Scientist: A glutamate sits among leucines and isoleucines on one helix of this site, a charge in oily surroundings. The target is NADH-quinone oxidoreductase from Chloroflexota, possibly just one domain, and the design is a 78-residue minibinder.

The target sequence is: MSLESEIEEKLREEFKEKILEVKIPGEHRIFVSVPSPQVKELVNYLRQNFGLTHITTISAIDIGDDIEVLYHFFCRGVTIRLRTLVPKTEPVIDTITPIILGAILYEREIQDLLGLKVKDHPDPRRLVLPEDWPEGVYPLRRDYQVGFKGG

The starting binder is: GEAERKRARTEKMVGGLMRRTLRLMKFVAENPDMDEEDRRKIVLYASLVYRFLMEVKRANGIPATARDREVRRLIAEQ

The predicted pose of the binder on its target:
């Protein structure tokens, strides 16, 4: 059994119906989708049971009613991509920094650019927006008006 | 003066985020067997960041750099 197949089996056993989707698109790659409240739990499970410690990047896209967040991890030769949707009306995700400290700057980036609120982040200061950028204006959201003068 | 100091702080911020965007596009390039839909989503994110940064540069009179062109090239290759 491949590592990615073992990961799928264990995640489905542990999280059951909270697993929205799993895809193994090729060797050494697994894609997992869960509701946003399960992201931290799932990352902790992967650390505890598979030795996950490395995050490559986080990206996020405004897809209309939701912001789609993608976590890209690498674990024992397998790329693990974790996907979650966060409603724009309540755009809260839990920090994963207590589990994977390497996420700390990626989380600040999507907080600034997409207006995600990263709950319990250890250093939630603005990272990538100019210092005089107006509060509540997120340049990667669909409602952002090009030419807004924040600095 | 003060306008020059603000431009310098903005240039530092834009440079930092462009470097992170470059690393992201290199990640995409290093994973050619990535699922096509996921590749498109990552490239879309990088494209939106790139456009935001170039908008900020234009508004503040900050010239484009070789790094900016490299990011644009990597996005275009996808």
């Amino acid at each position: 059994m491949s590592l990615e197949s073992e990961i799928e089996e264990k995640l489905r056993e542990e999280f059951k119906e909270k697993i929205l989707e799993v895809k193994i698109p090729g060797e050494h790659r697994i894609f997992v989708s869960v509701p946003s409240p399960q992201v931290k739990e799932l990352v902790n499970y992967l650390r505890q049971n598979f030795g996950l410690t490395h995050i490559t990047t986080i990206s996020a896209i405004d897809i209309g009613d939701d912001i789609e967040v993608l976590y890209h991890f690498f674990c024992r030769g397998v790329t693990i991509r974790l996907r979650t949707l966060v409603p724009k009306t309540e755009p809260v995700i839990d920090t994963i920094t207590p589990i994977i400290l390497g996420a700390i700057l990626y989380e600040r980036e999507i907080q600034d650019l997409l207006g995600l609120k990263v709950k319990d982040h250890p250093d939630p200061r603005r990272l990538v927006l100019p210092e005089d950028w107006p509060e509540g204006v997120y340049p990667l959201r669909r409602d952002y008006q090009v030419g807004f003068k924040g600095g | 003066g003060e306008a020059e100091r603000k431009r310098a702080r903005t240039e530092k911020m834009v440079g930092g985020l462009m470097r992170r965007t470059l690393r992201l596009m290199k990640f995409v390039a290093e994973n050619p067997d990535m699922d096509e839909e996921d590749r498109r989503k990552i490239v879309l994110y990088a494209s939106l960041v790139y456009r935001f940064l170039m908008e900020v540069k234009r508004a503040n009179g900050i010239p484009a750099t070789a790094r900016d062109r490299e990011v644009r090239r990597l996005i275009a290759e996808q």

Colleague: That glutamate is the target's E109, and both helix 1 and helix 2 of the binder reach it. All the structures and outcomes here are computed predictions, with no experimental measurement behind them. Each candidate is compared with the template, meaning the best design so far.

Scientist: What does Y45H do on binder helix 2?

Colleague: The modelled interface deteriorates. The tyrosine rests against target S59, A60 and L140 and hydrogen-bonds to E109. Histidine keeps S59 and bonds to the backbone of A60, but its smaller ring apparently falls short of L140 and E109. The starting design remains the template.

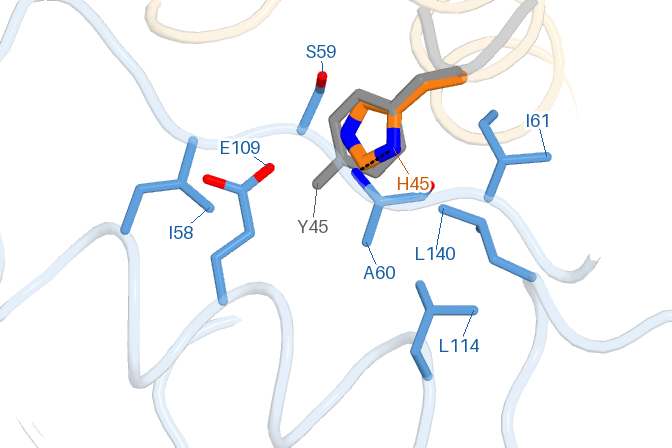
Y45H near target S59, A60, E109 and L140, with the old side chain gray, the new one orange and target residues blue. In every panel, a dashed line is a polar contact in that particular model; some don't hold up in repeat predictions, and the text doesn't count them.

Scientist: And I42T/F52V, both on that helix?

Colleague: Together they make the modelled interface deteriorate sharply. Binder F52 nestles among target L113, L129, W133 and P139, whereas valine reaches only P139. Threonine at 42 only grazes target H72, which isoleucine leans on. Lost hydrophobic packing is the likely cause, though the mutations can't be judged separately.

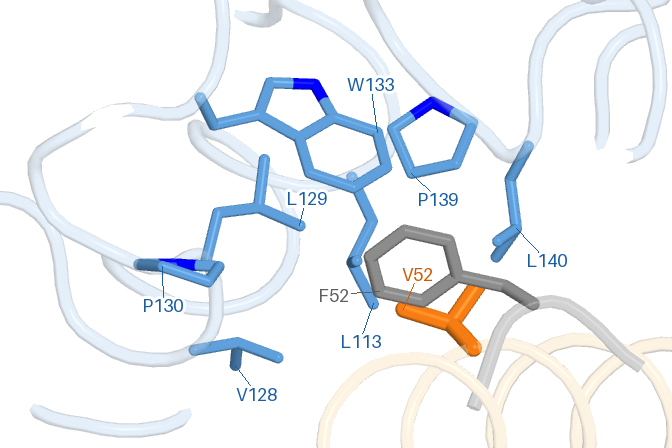
F52V among target L113, L129, W133 and P139.

Scientist: How does Y45L fare?

Colleague: There is a large deterioration in the modelled interface. The tyrosine has a defined seat by target S59, A60 and L140, but the leucine can't be placed reliably, so there are no new contacts to interpret. Hydrophobic character alone seems insufficient here.

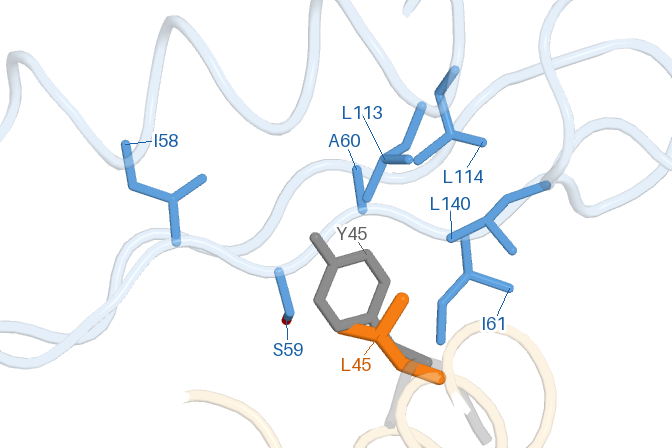
Y45L beside target S59, A60, I61 and L140.

Scientist: What about F27W/V56L, one mutation on each helix?

Colleague: The modelled interface improves, and this candidate becomes the template. On helix 1, tryptophan keeps the phenylalanine's contact with target T56 and extends to H72. Leucine at 56 lies against target P130, as valine does. The broader ring is a plausible source of the gain, but neither mutation is tried alone. Some contacts drop out elsewhere, including binder E55's hydrogen bond to the target's G147 backbone.

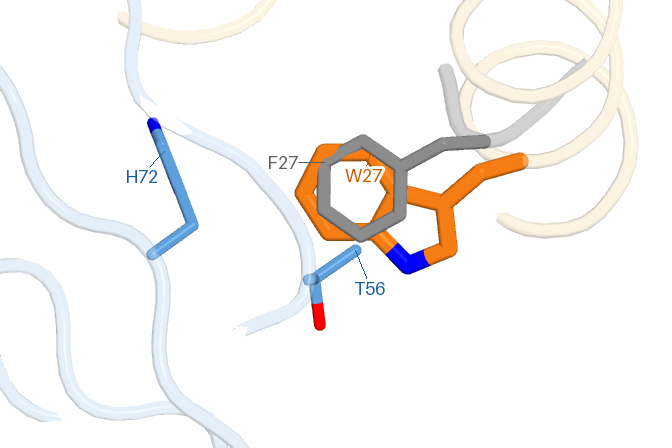
F27W with target T56 and H72.

Scientist: What happens with V49I on helix 2?

Colleague: The modelled interface is essentially unchanged. Valine only brushes target E109, L113 and L140, while the longer isoleucine settles against both leucines. Binder R20 also gains hydrogen bonds to target T57 and the I58 backbone. The contacts don't explain why this brings no benefit, and the template keeps V49.

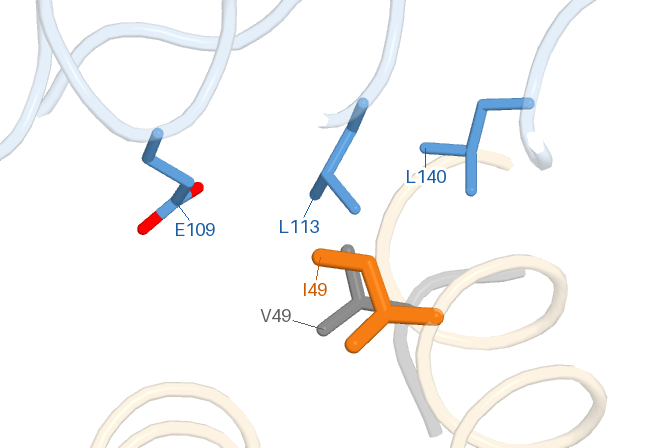
V49I facing target E109, L113 and L140.

Scientist: And L17S on helix 1?

Colleague: With serine, the modelled interface improves. Leucine presses a nonpolar side chain against the target's charged E109, whereas serine hydrogen-bonds to it and still touches target V128. A polar neighbour probably suits that glutamate better. Nearby, binder Y45 trades its bond with E109 for packing against target I110, binder V49 meets target L113, and binder E55 regains its backbone bond. L17S joins F27W/V56L in the template.

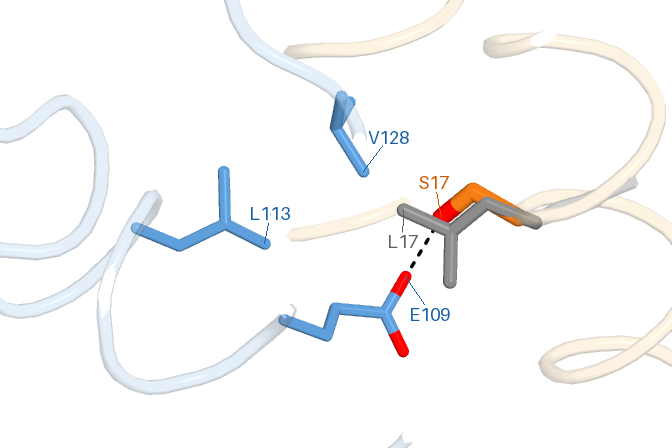
L17S next to target E109, L113 and V128.

Scientist: What comes of Y45F/V49R on helix 2?

Colleague: The modelled interface holds level, so the template stays. Phenylalanine loses target A60 but keeps S59, I110 and L140, and arginine forms a salt bridge with target E109 while retaining the contact with L113. This suggests that the ring at 45 matters more than its hydroxyl, although the arginine could be offsetting a loss.

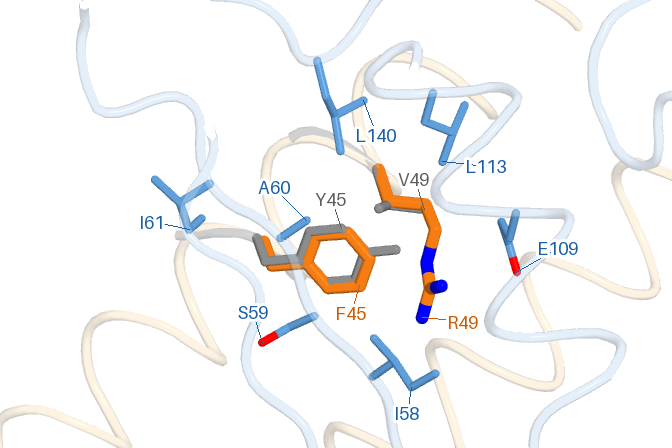
Y45F/V49R with target S59, E109, L113 and L140.

Scientist: Further along that helix, what does F52N do?

Colleague: It makes the modelled interface deteriorate severely. The small, polar asparagine retains target P139 but gives up L113, L129 and W133, and binder E55 loses its hydrogen bonds too. This time the mutation stands alone, which supports the idea that this hydrophobic pocket needs a large nonpolar occupant.

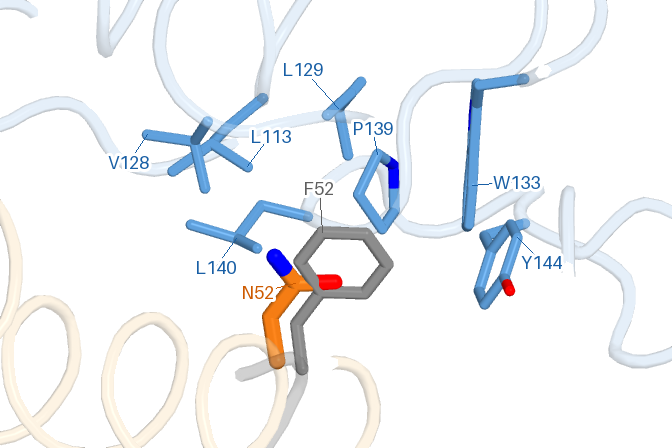
F52N among target L113, L129, W133 and P139.

Scientist: How about Y45E?

Colleague: The modelled interface deteriorates. Glutamate hydrogen-bonds to target S59 and the A60 backbone and touches I61, but lacks the tyrosine's packing against I110 and L140. Binder D38, K41 and I42 lose some packing as well. The new polar bonds appear not to repay the loss of the ring.

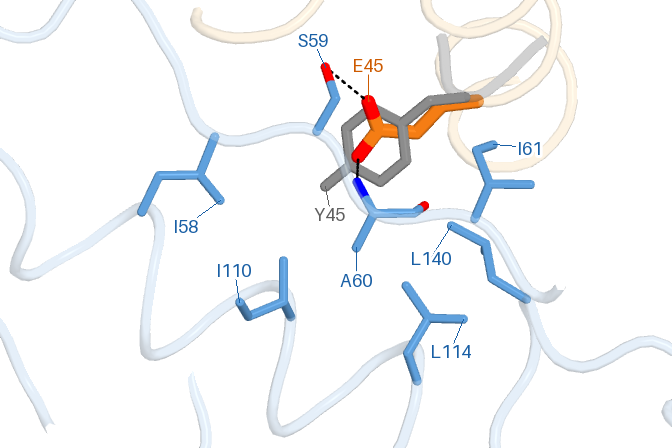
Y45E near target S59, A60, I61, I110 and L140.

Scientist: And D35H/Y45G, in the binder's loop and helix 2?

Colleague: That pair brings a steep deterioration of the modelled interface. Histidine at 35 keeps target F31 and adds P25. Glycine, having no side chain, makes no lasting contact where the tyrosine sits, and binder V49 comes away from target L113. The vacancy at 45 is the likelier cause, given the other mutations there, but this candidate doesn't isolate it.

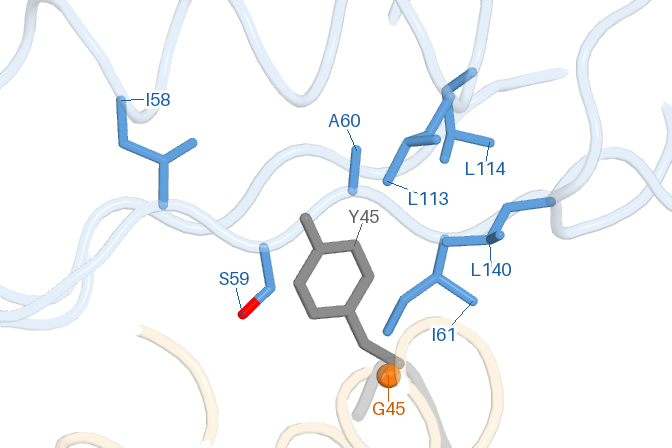
Y45G beside target S59, A60, L113 and L140.

Scientist: What is the effect of D38A, early in helix 2?

Colleague: Here the modelled interface deteriorates. The aspartate forms a salt bridge with target R81, hydrogen-bonds to H72 and lies against F31. Alanine merely touches R81. Without a carboxylate, the binder presumably loses a useful match to this basic patch.

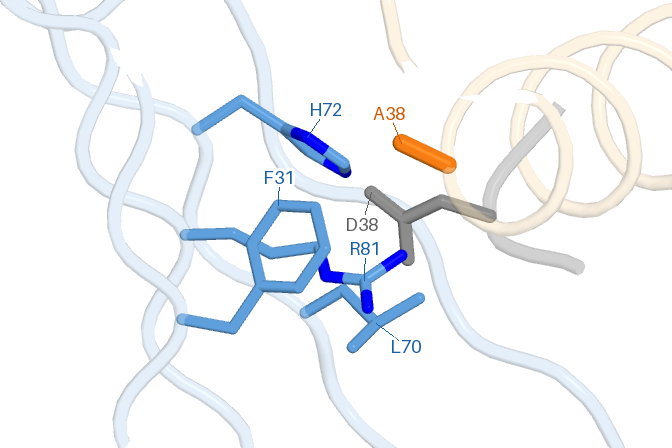
D38A facing target F31, H72 and R81.

Scientist: And E55L, toward the other end of that helix?

Colleague: It leaves the modelled interface much as it is. Glutamate hydrogen-bonds to target Y144 and the G147 backbone, while leucine finds no consistent partner. Those bonds seem to contribute little, perhaps because water can satisfy the same groups. The template keeps E55.

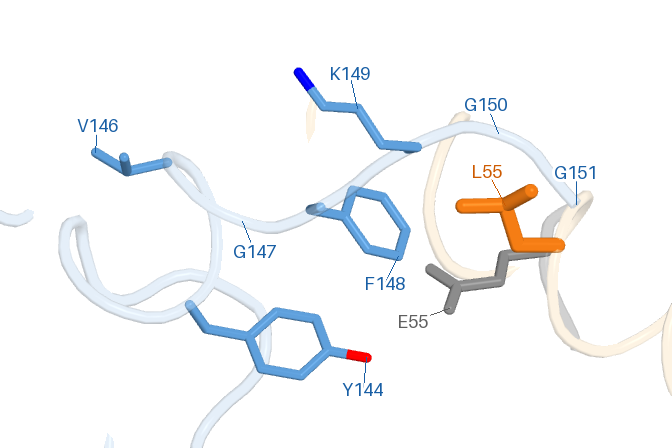
E55L near target Y144, V146 and G147.

Scientist: What about R9K/R51A, on helices 1 and 2 respectively?

Colleague: No real change appears in the modelled interface. Lysine makes a salt bridge with target E131, which the template's arginine simply rests against, and alanine at 51 gives up target V146. Binder M13 also regains target V128. The effects may be small or may cancel, and neither mutation is carried forward.

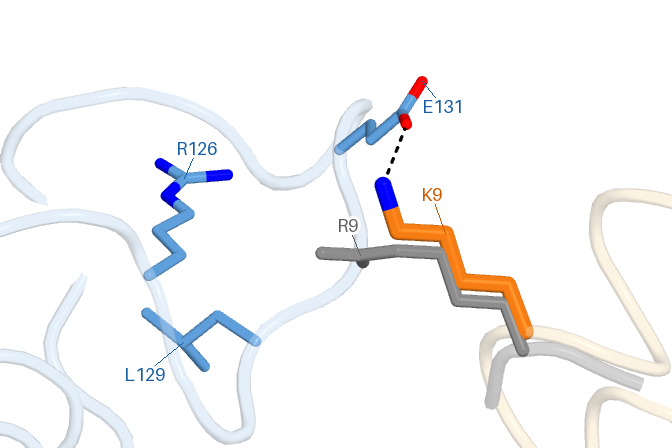
R9K with target R126, L129 and E131.

Scientist: How does R23K/Y45L turn out, again across both helices?

Colleague: The modelled interface deteriorates greatly. Binder R23 only skims target Y106, and lysine has no stable contact. Leucine at 45 touches target S59 and I61 but misses A60, I110 and L140, while binder K41, I42 and V49 lose packing. Since Y45L alone is very costly in the starting design, it probably accounts for much of this result.

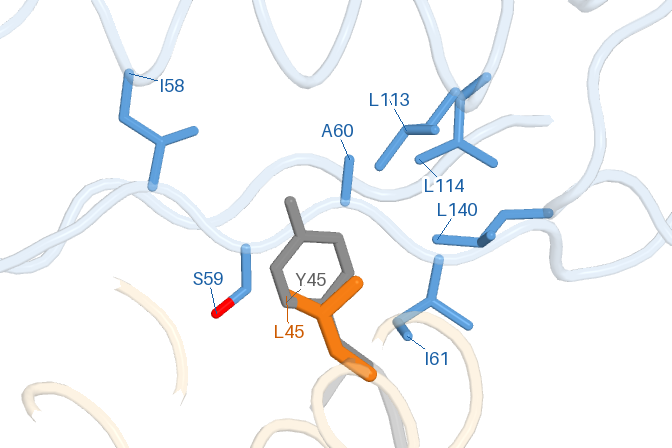
Y45L near target S59, A60, I61 and L140.

Scientist: What does D38E do?

Colleague: The modelled interface stays about level. The longer glutamate keeps target F31 and exchanges the links to R81 and H72 for a salt bridge with target R29. Set beside alanine, this suggests that a negative charge is useful here and that either arginine can partner it. D38 remains in the template.

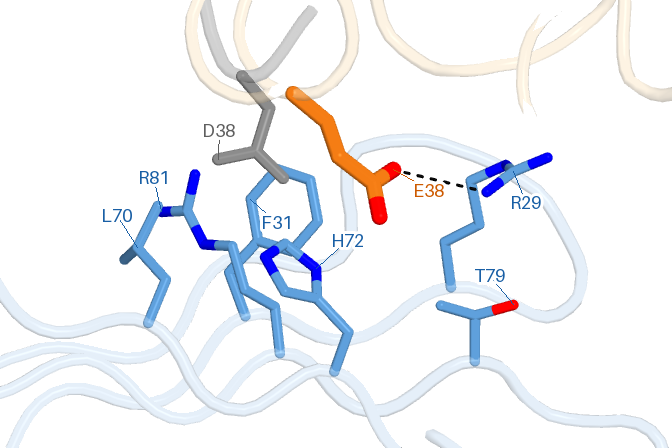
D38E among target R29, F31, H72 and R81.

Scientist: And E55G?

Colleague: The modelled interface neither improves nor deteriorates appreciably. Glycine drops the hydrogen bonds to target Y144 and G147 and puts nothing in their place. That agrees with the leucine result and implies that this side chain carries little of the interface. The template is unchanged.

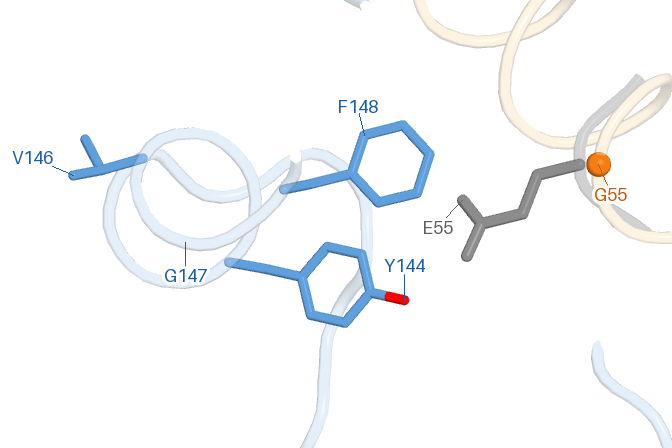
E55G beside target Y144, V146 and G147.

Scientist: Back on helix 1, what happens with S17E?

Colleague: It makes little difference to the modelled interface, and serine stays. Glutamate still touches target V128, but replaces the hydrogen bond to E109 with a close approach of like charges. Binder R20 loses its salt bridge to E109, while binder Y45 regains its hydrogen bond there. The contacts don't fully explain this tolerance. Serine's advantage may come more from replacing leucine with something polar than from its particular bond.

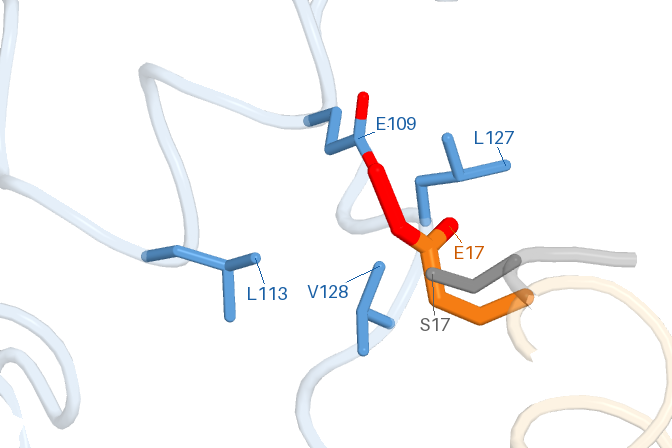
S17E next to target E109, L113 and V128.

Scientist: How does Y45Q compare with the template?

Colleague: With glutamine, the modelled interface deteriorates. Like glutamate, it hydrogen-bonds to target S59 and the A60 backbone while forfeiting I110 and L140. Binder K41, L44 and V49 also lose packing. Because the neutral amide suffers as the acid does, the missing ring is a better explanation than charge.

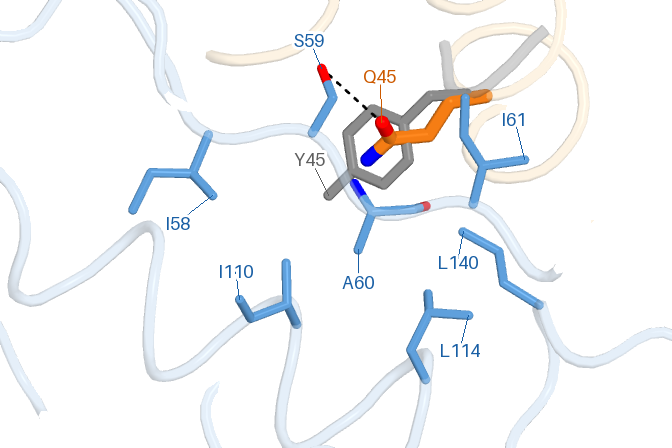
Y45Q near target S59, A60, I110 and L140.

Scientist: Which design comes out best overall?

Colleague: The one carrying L17S/F27W/V56L. Its modelled interface improves greatly on the starting design's and is predicted with confidence.

Its sequence is: GEAERKRARTEKMVGGSMRRTLRLMKWVAENPDMDEEDRRKIVLYASLVYRFLMELKRANGIPATARDREVRRLIAEQ

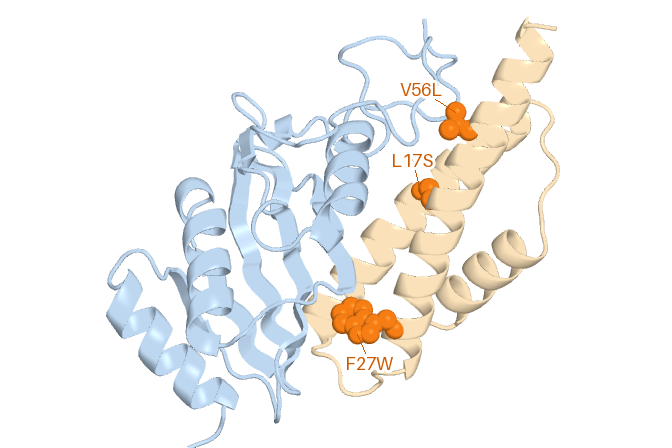
The whole final complex, with the target pale blue, the binder pale orange and the side chains of L17S/F27W/V56L as orange spheres.

Scientist: So what does this target want from a binder?

Colleague: The predictions chiefly favor large aromatic side chains on helix 2. Binder F52 fills the pocket of target L113, L129, W133 and P139, and binder Y45 spans target S59, A60, I110 and L140. Phenylalanine also serves at 45, at least alongside V49R. They further favor an acid at binder 38, facing the target's arginines, a polar residue at 17 beside target E109, and tryptophan at 27 together with leucine at 56. Binder positions 9, 49, 51 and 55 look tolerant of the mutations tried.

They argue against shrinking binder F52, stripping the charge from 38 or returning leucine to 17. At binder 45, histidine, glutamate and glutamine all fall short despite their hydrogen bonds, and candidates with leucine or glycine there fare worse still.